Engineer: The surface this nanobody covers is mostly helix, with a neighbouring strand and loops, and mixes hydrophobic and charged side chains. It belongs to ribonuclease P protein component 2 from Methanobacteriales.

Target: MKILPPTLRVPRRYIAFEVISERELSREELVSLIWDSCLKLHGECETSNFRLWLMKLWRFDFPDAVRVRGILQCQRGYERRVMMALTCAHHHSGVRVAIHILGLSGTIRSATQKFIKPSKKDKY

Starting binder: QWQLVESGGGLVQAGGSLRLSCTASGFYVSTRGTGWYRQTAGNEREWVAFIFTDGSTRYADSVKGRFTISRDNAKNTVYLQMNSLKPEDTAVYYCATASTSGPFTMSWGQGTPVTVSS

In silico complex, binder last:
Amino acid sequence: MKILPPTLRVPRRYIAFEVISERELSREELVSLIWDSCLKLHGECETSNFRLWLMKLWRFDFPDAVRVRGILQCQRGYERRVMMALTCAHHHSGVRVAIHILGLSGTIRSATQKFIKPSKKDKY
Amino acid sequence: QWQLVESGGGLVQAGGSLRLSCTASGFYVSTRGTGWYRQTAGNEREWVAFIFTDGSTRYADSVKGRFTISRDNAKNTVYLQMNSLKPEDTAVYYCATASTSGPFTMSWGQGTPVTVSS
């Protein structure tokens, strides 16, 4: 039997989110948006505990705006603080933005199935 | 491939001024938040100042009113103007920038030493 101390495995949570913006933001711009939002609300010390990682992005074309959905990894227990920071965003890289939280999951697969690719979206 | 290089440290008398520079290569400072940190022997690194991608700034309480962080996009450089220096400001100063790939981590320069004599 392999014994792995719990401190070697950091529990993760996955936040599904949607960014609505006046123009398409690059992955780099989205990462900086998330960084800046967390740092502005919580500061560097607390933000370093979030263990953030932008996992995946999907673009959805709509007539009225650019919409990008994504999955953001964070450390378990920090989900609410991360989500609060994201929903405070209103401008980035010279354009208006809005971030909506779609949901939380314990796995990327579950987050994707539940929140990113609902069957109704396939009709577009 | 990317680098951060600090410069401008040295010896200065209390009450004096120094300007630190952090020059980036391999990426643009305008696309990432960048901060200054300092470390004294036997202690953890301490945050000093931060400039966000939108140009807004924040400072640790210990340096407010004395230090100013700024950015020159044409020179791809972030500055820390340090005025009214005190012996307590003696440290190795590091700049660091937010990663835009992989995990959200900070990428660090090598550091520049500052000594403030009384």

Numbering runs sequentially along each chain, not by an antibody scheme. How do the two fit together?

Analyst: The binder's CDR2 loop lies against target D36, L39 and K40, while CDR3 covers the patch around target V31, W35 and L52. All structures and binding effects here are computed by a model, not measured.

Engineer: With the start as the running best, how does T31M+T53E+D54E fare?

Analyst: It comes out far behind in the prediction. In the start, binder T31 in CDR1 hydrogen-bonds to target E28, while in CDR2, T53 hydrogen-bonds to target D36 and D54 forms a salt bridge with target K40. The mutant has no reliable pose. A glutamate beside the acidic D36 may be repelled, but the three swaps cannot be judged separately.

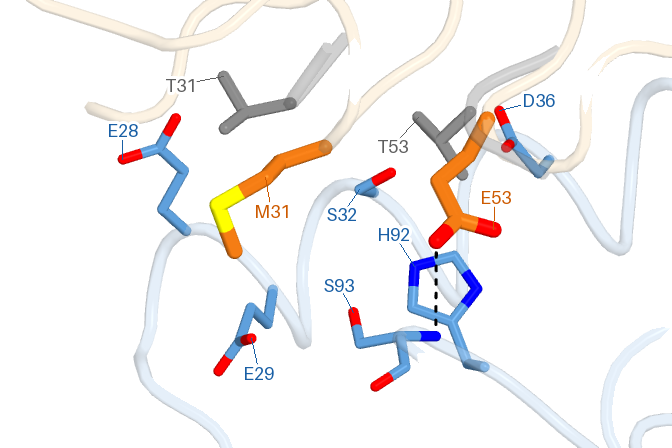
T53E and T31M near target E28, S32, D36 and H92, with old side chains gray, new ones orange and target residues blue. Dashes in these pictures mark polar contacts in a single prediction; the discussion ignores those that don't recur across predictions.

Engineer: What about G102D, in CDR3?

Analyst: The prediction puts it far behind. The glycine's backbone hydrogen-bonds to target W53, and the mutant cannot be placed with confidence. Glycine allows backbone shapes that other residues resist, so aspartate may distort or crowd the loop.

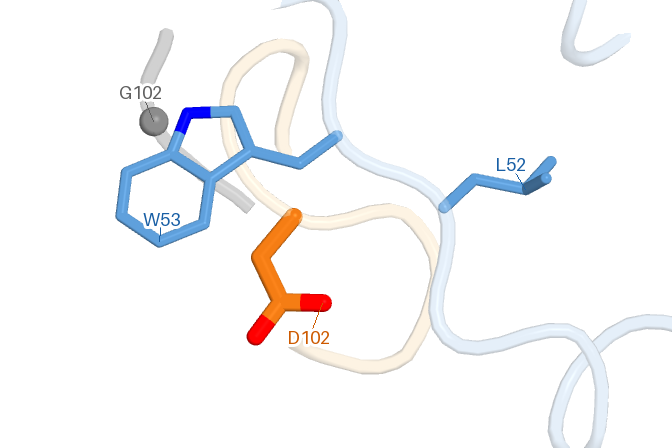
G102D laid onto the earlier design's pose, beside target L52 and W53.

Engineer: And F50E+R58F+T105L?

Analyst: That also comes out far behind. In CDR2, F50 rests on target L39, and R58 lies against target K40 and hydrogen-bonds to its backbone. T105 in CDR3 only grazes target W35. The new contacts are uncertain, though a charge next to leucine and a lost hydrogen bond are both plausible costs.

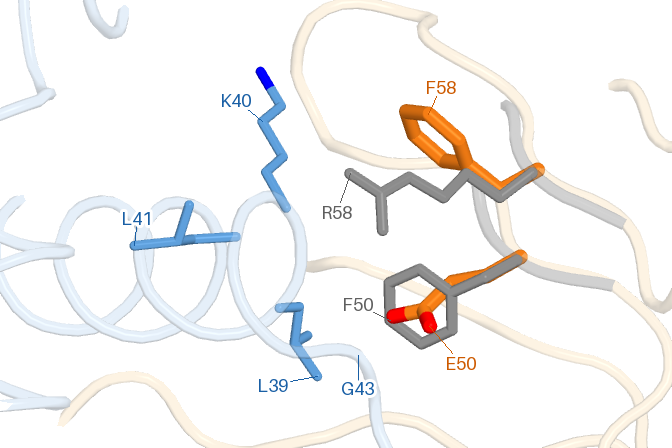
R58F and F50E laid onto the earlier design's pose, near target L39 and K40.

Engineer: Where does T53P+F104L+T105E land?

Analyst: Far behind in the prediction, with no dependable pose. Proline lacks both the backbone NH and the hydroxyl that threonine can offer target D36. That could matter, but two CDR3 residues change alongside it, so the cause stays open.

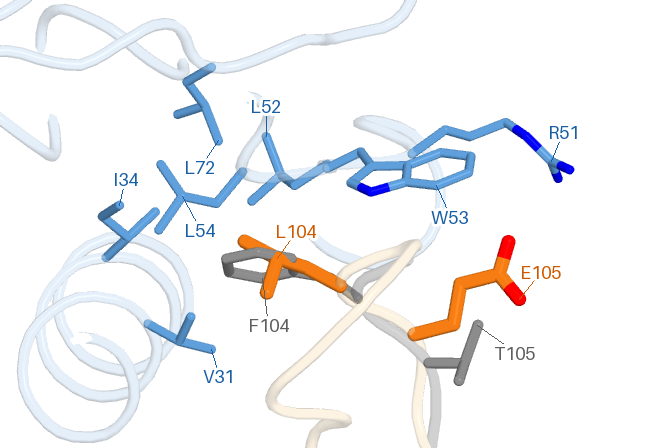
F104L and T105E with target V31, I34, R51, L52 and W53.

Engineer: What does F104L do alone?

Analyst: It comes out behind, so the start remains the running best. Binder F104 nestles among target V31, I34, W35, L52, W53, L54 and L72, and its backbone hydrogen-bonds to that of L52. Leucine is hydrophobic too, yet gives no trustworthy pose, which suggests that hydrophobicity alone is not enough here.

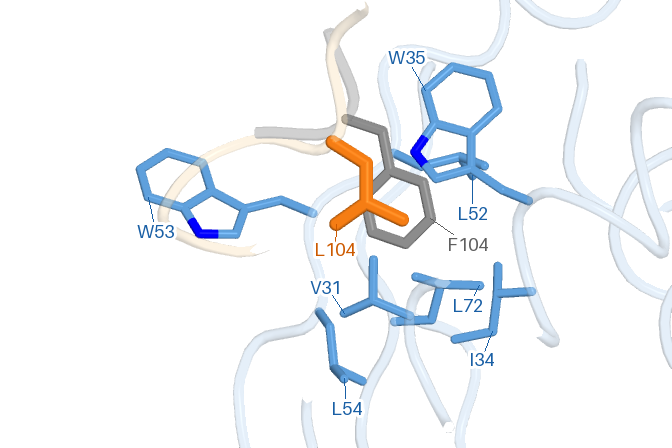
F104L among target V31, I34, W35, L52 and L72.

Engineer: How about T100S+F104I+T105E, all in CDR3?

Analyst: This mutant comes out ahead in the prediction and becomes the running best. Binder T100 touched target E28, whereas S100 touches E28 and V31 and makes a backbone hydrogen bond to target R27. Binder I104 covers less than phenylalanine did, just target V31, W35 and L52, but keeps the backbone bond to L52. Binder E105 has no steady contact, and S99 loses its backbone bond to target W35. All three swaps carry forward, with no single one yet earning the credit.

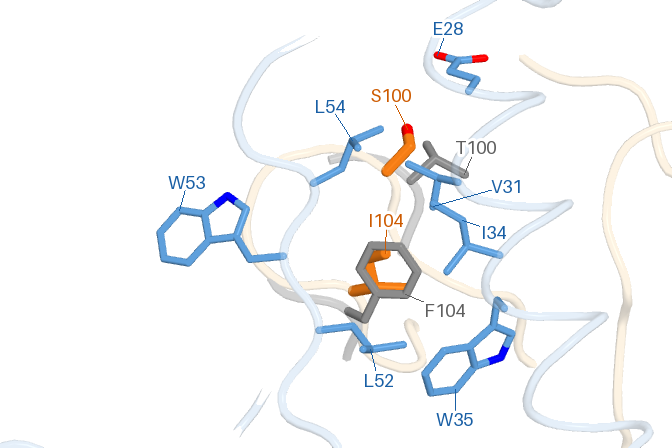
F104I and T100S with target E28, V31, W35 and L52.

Engineer: Suppose I104F puts the phenylalanine back.

Analyst: Then the design falls far behind in the prediction. Isoleucine's seat on target V31, W35 and L52 gives way to an uncertain pose. At least alongside binder S100 and E105, the smaller branched side chain seems to suit this patch better than the ring.

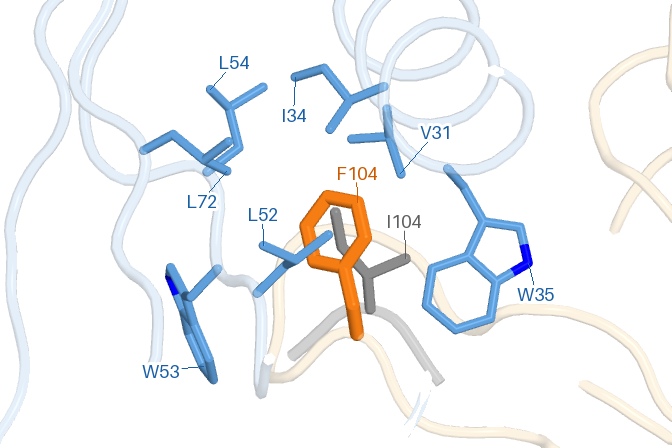
I104F among target V31, W35, L52 and L72.

Engineer: And the reversal S100T?

Analyst: It comes out ahead. Threonine keeps the contacts with target E28 and V31 but lacks the backbone bond to target R27, so the contacts don't explain the gain. Its extra methyl may steady the loop. The running best is now the start with F104I+T105E.

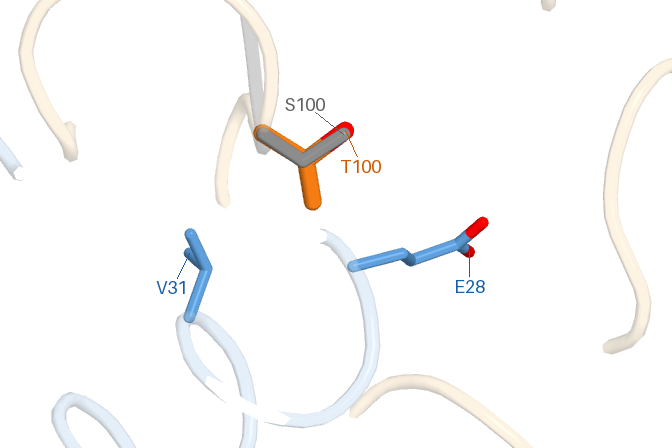
S100T beside target E28 and V31.

Engineer: What happens with I104L?

Analyst: The mutant ends up far behind in the prediction. Leucine still meets target V31, W35 and L52, keeps the backbone bond and even reaches target W53, so lost contacts are not the explanation. Isoleucine branches closer to the backbone and favors an extended conformation, which may suit the pairing with target L52.

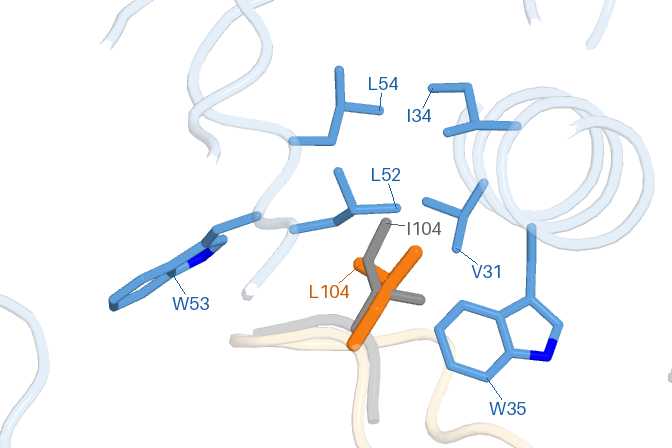
I104L with target V31, W35, L52 and W53.

Engineer: How does G33N+T100A+I104N compare?

Analyst: It comes out far behind, and its pose is unresolved. Before the swaps, G33 in CDR1 just brushes target D36, while binder T100 and I104 both lean on target V31. Polar asparagine at 104 is probably a poor match for that hydrophobic patch, though the other swaps may contribute.

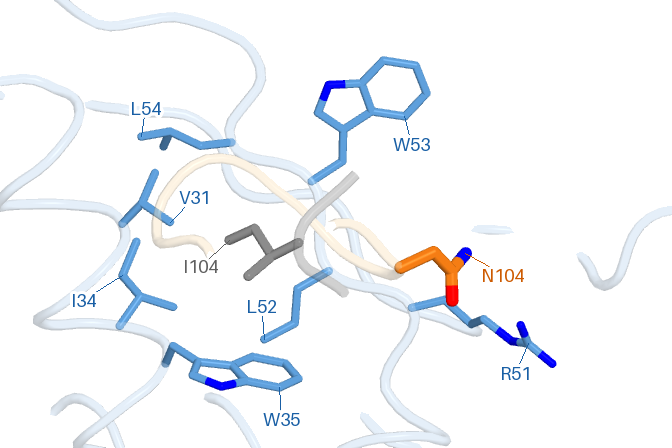
I104N laid onto the earlier design's pose, near target V31, W35 and L52.

Engineer: Over in CDR2, what of T53L?

Analyst: That one is behind in the prediction. Threonine hydrogen-bonds to target D36 through both backbone and side chain, and touches target H92. Leucine touches target H92 and S93 but makes neither bond, and the added packing apparently fails to compensate.

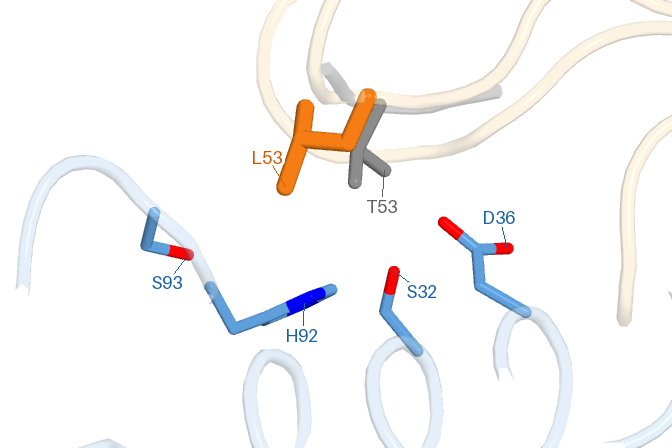
T53L near target D36, H92 and S93.

Engineer: And F52V next door?

Analyst: It comes out far behind. Valine contacts target D36, L39 and K40, as the ring did. Binder T53 gains packing against D36, while binder R58 stops lying against K40. A small side chain probably covers this stretch of helix less fully.

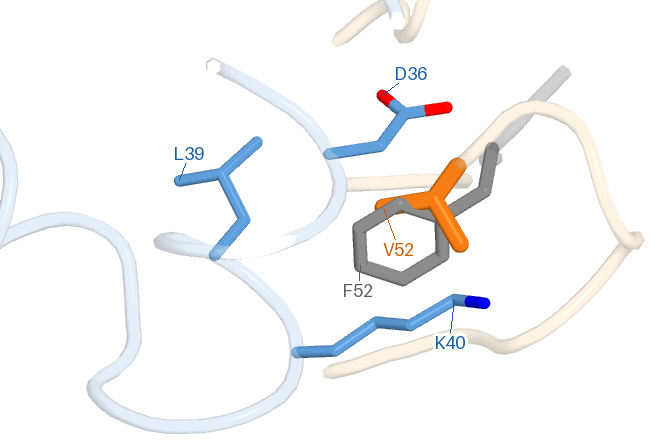
F52V against target D36, L39 and K40.

Engineer: What is the result for R58L?

Analyst: The prediction leaves it far behind. Arginine lies along target K40 and hydrogen-bonds to its backbone, whereas leucine hardly reaches target L39. The position seems to need length and a hydrogen-bond donor.

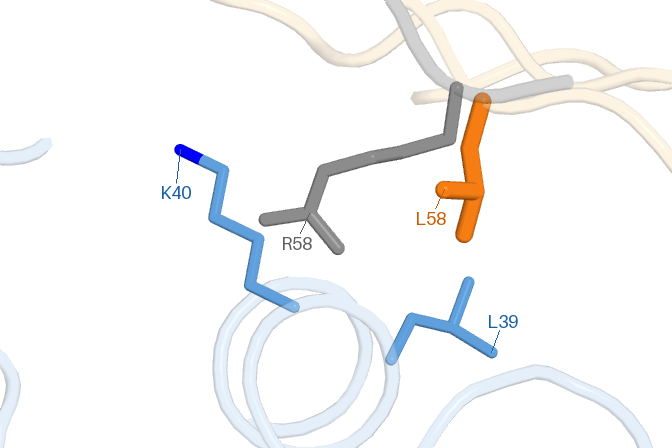
R58L beside target L39 and K40.

Engineer: How does F52L do?

Analyst: It comes out behind. Leucine retains the contacts with target D36, L39 and K40, but binder R58 again loses its packing against K40. Together with the valine mutant, this suggests the ring both covers the helix and helps position the arginine.

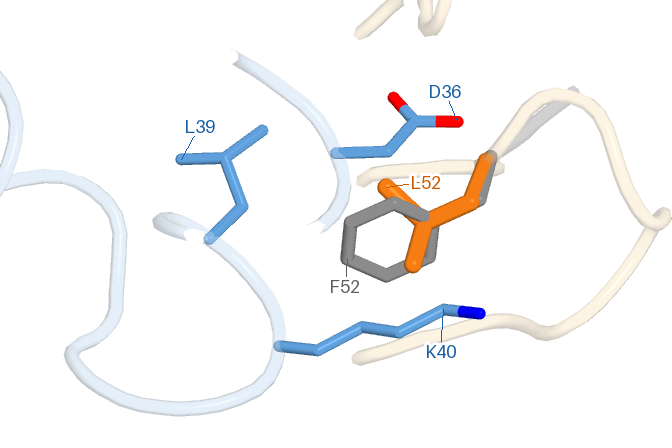
F52L against target D36, L39 and K40.

Engineer: What about G33L in CDR1?

Analyst: It comes out ahead in the prediction and joins the running best. Glycine scarcely met target D36, while leucine settles against target L39, and binder F50 gains a contact with target E44. The new side chain plausibly fills a gap beside a hydrophobic partner.

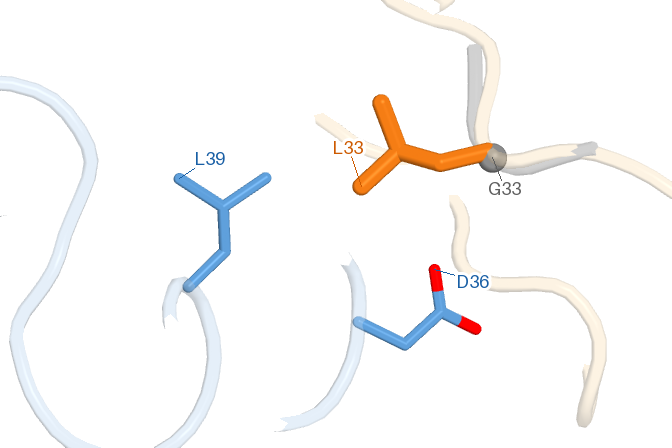
G33L near target D36 and L39.

Engineer: And A98L+T100D+P103Q in CDR3?

Analyst: This mutant falls behind in the prediction, and its pose changes. Binder A98, T100 and P103 rested on target W35, E28 and W53, respectively. Now binder L98 meets target R27, E28 and V31, D100 makes a backbone hydrogen bond to target R27, and Q103 touches target M55. Leaving the two tryptophans may be the cost, but no swap is isolated.

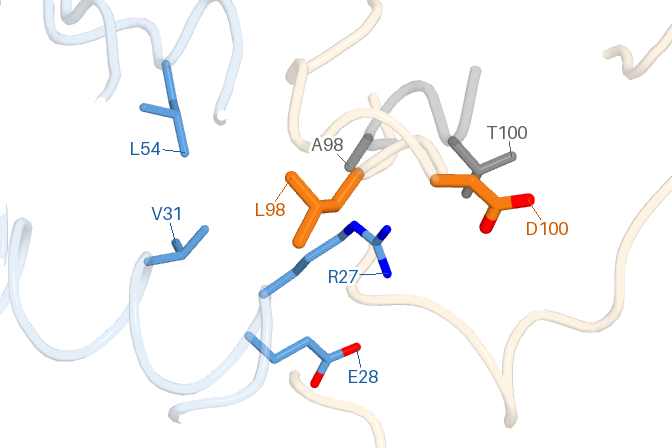
A98L and T100D, with the old binder laid onto the new pose, near target R27, E28 and V31.

Engineer: Where does G102V come out?

Analyst: Far behind in the prediction. In the running best, the glycine only skims target W53, and valine packs against it, so the contacts don't account for the loss. As with aspartate, the loop may need a backbone shape that glycine adopts more easily.

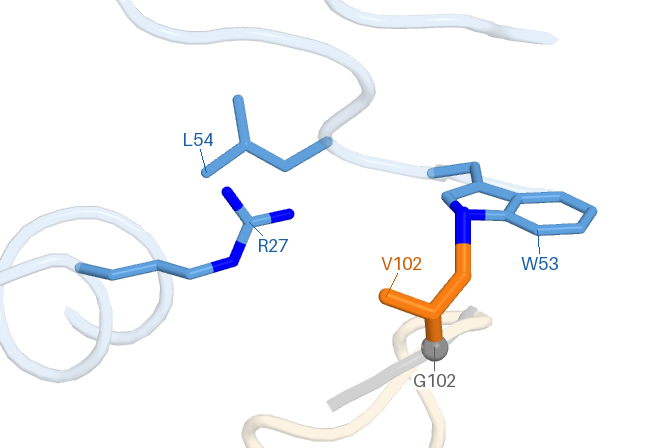
G102V beside target R27, W53 and L54.

Engineer: Which design is best overall?

Analyst: The start with G33L+F104I+T105E, which comes out far ahead of the starting binder in the prediction and has a confidently modelled interface.

Its sequence: QWQLVESGGGLVQAGGSLRLSCTASGFYVSTRLTGWYRQTAGNEREWVAFIFTDGSTRYADSVKGRFTISRDNAKNTVYLQMNSLKPEDTAVYYCATASTSGPIEMSWGQGTPVTVSS

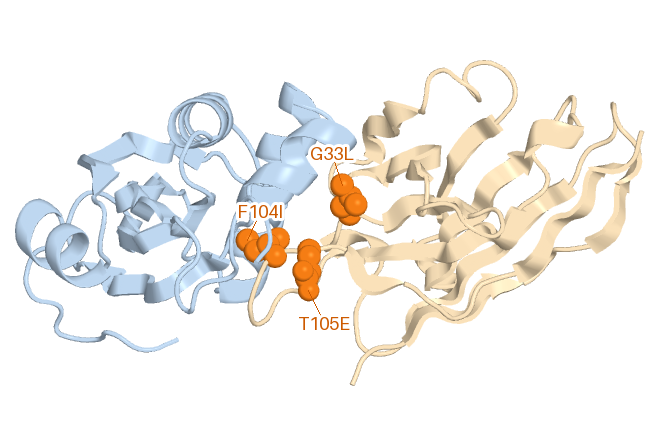
The whole final complex, target pale blue and binder pale orange, with the side chains from G33L+F104I+T105E as orange spheres.

Engineer: So what does this target want from a binder?

Analyst: In CDR3, the predictions favor isoleucine at 104, seated on target V31, W35 and L52 with a backbone bond to L52, plus threonine at 100 and glycine at 102. Binder A98, P103 and M106 cover the two target tryptophans, though their individual worth is untested, as is that of E105.

Along target D36, L39 and K40, they favor a binder with leucine at 33, phenylalanine at 52 and a hydrogen-bonding threonine at 53. Arginine is preferred to leucine at 58, although it is not among the final model's main contacts. In that model, binder D54 pairs with target K40, and binder F50 and framework residues Y37 and W47 meet target E44.

The predictions argue against shrinking the ring at binder position 52, giving up the hydrogen bonds at 53, replacing glycine at 102, or treating hydrophobic residues at 104 as interchangeable. Touching more target residues does not by itself improve predicted binding.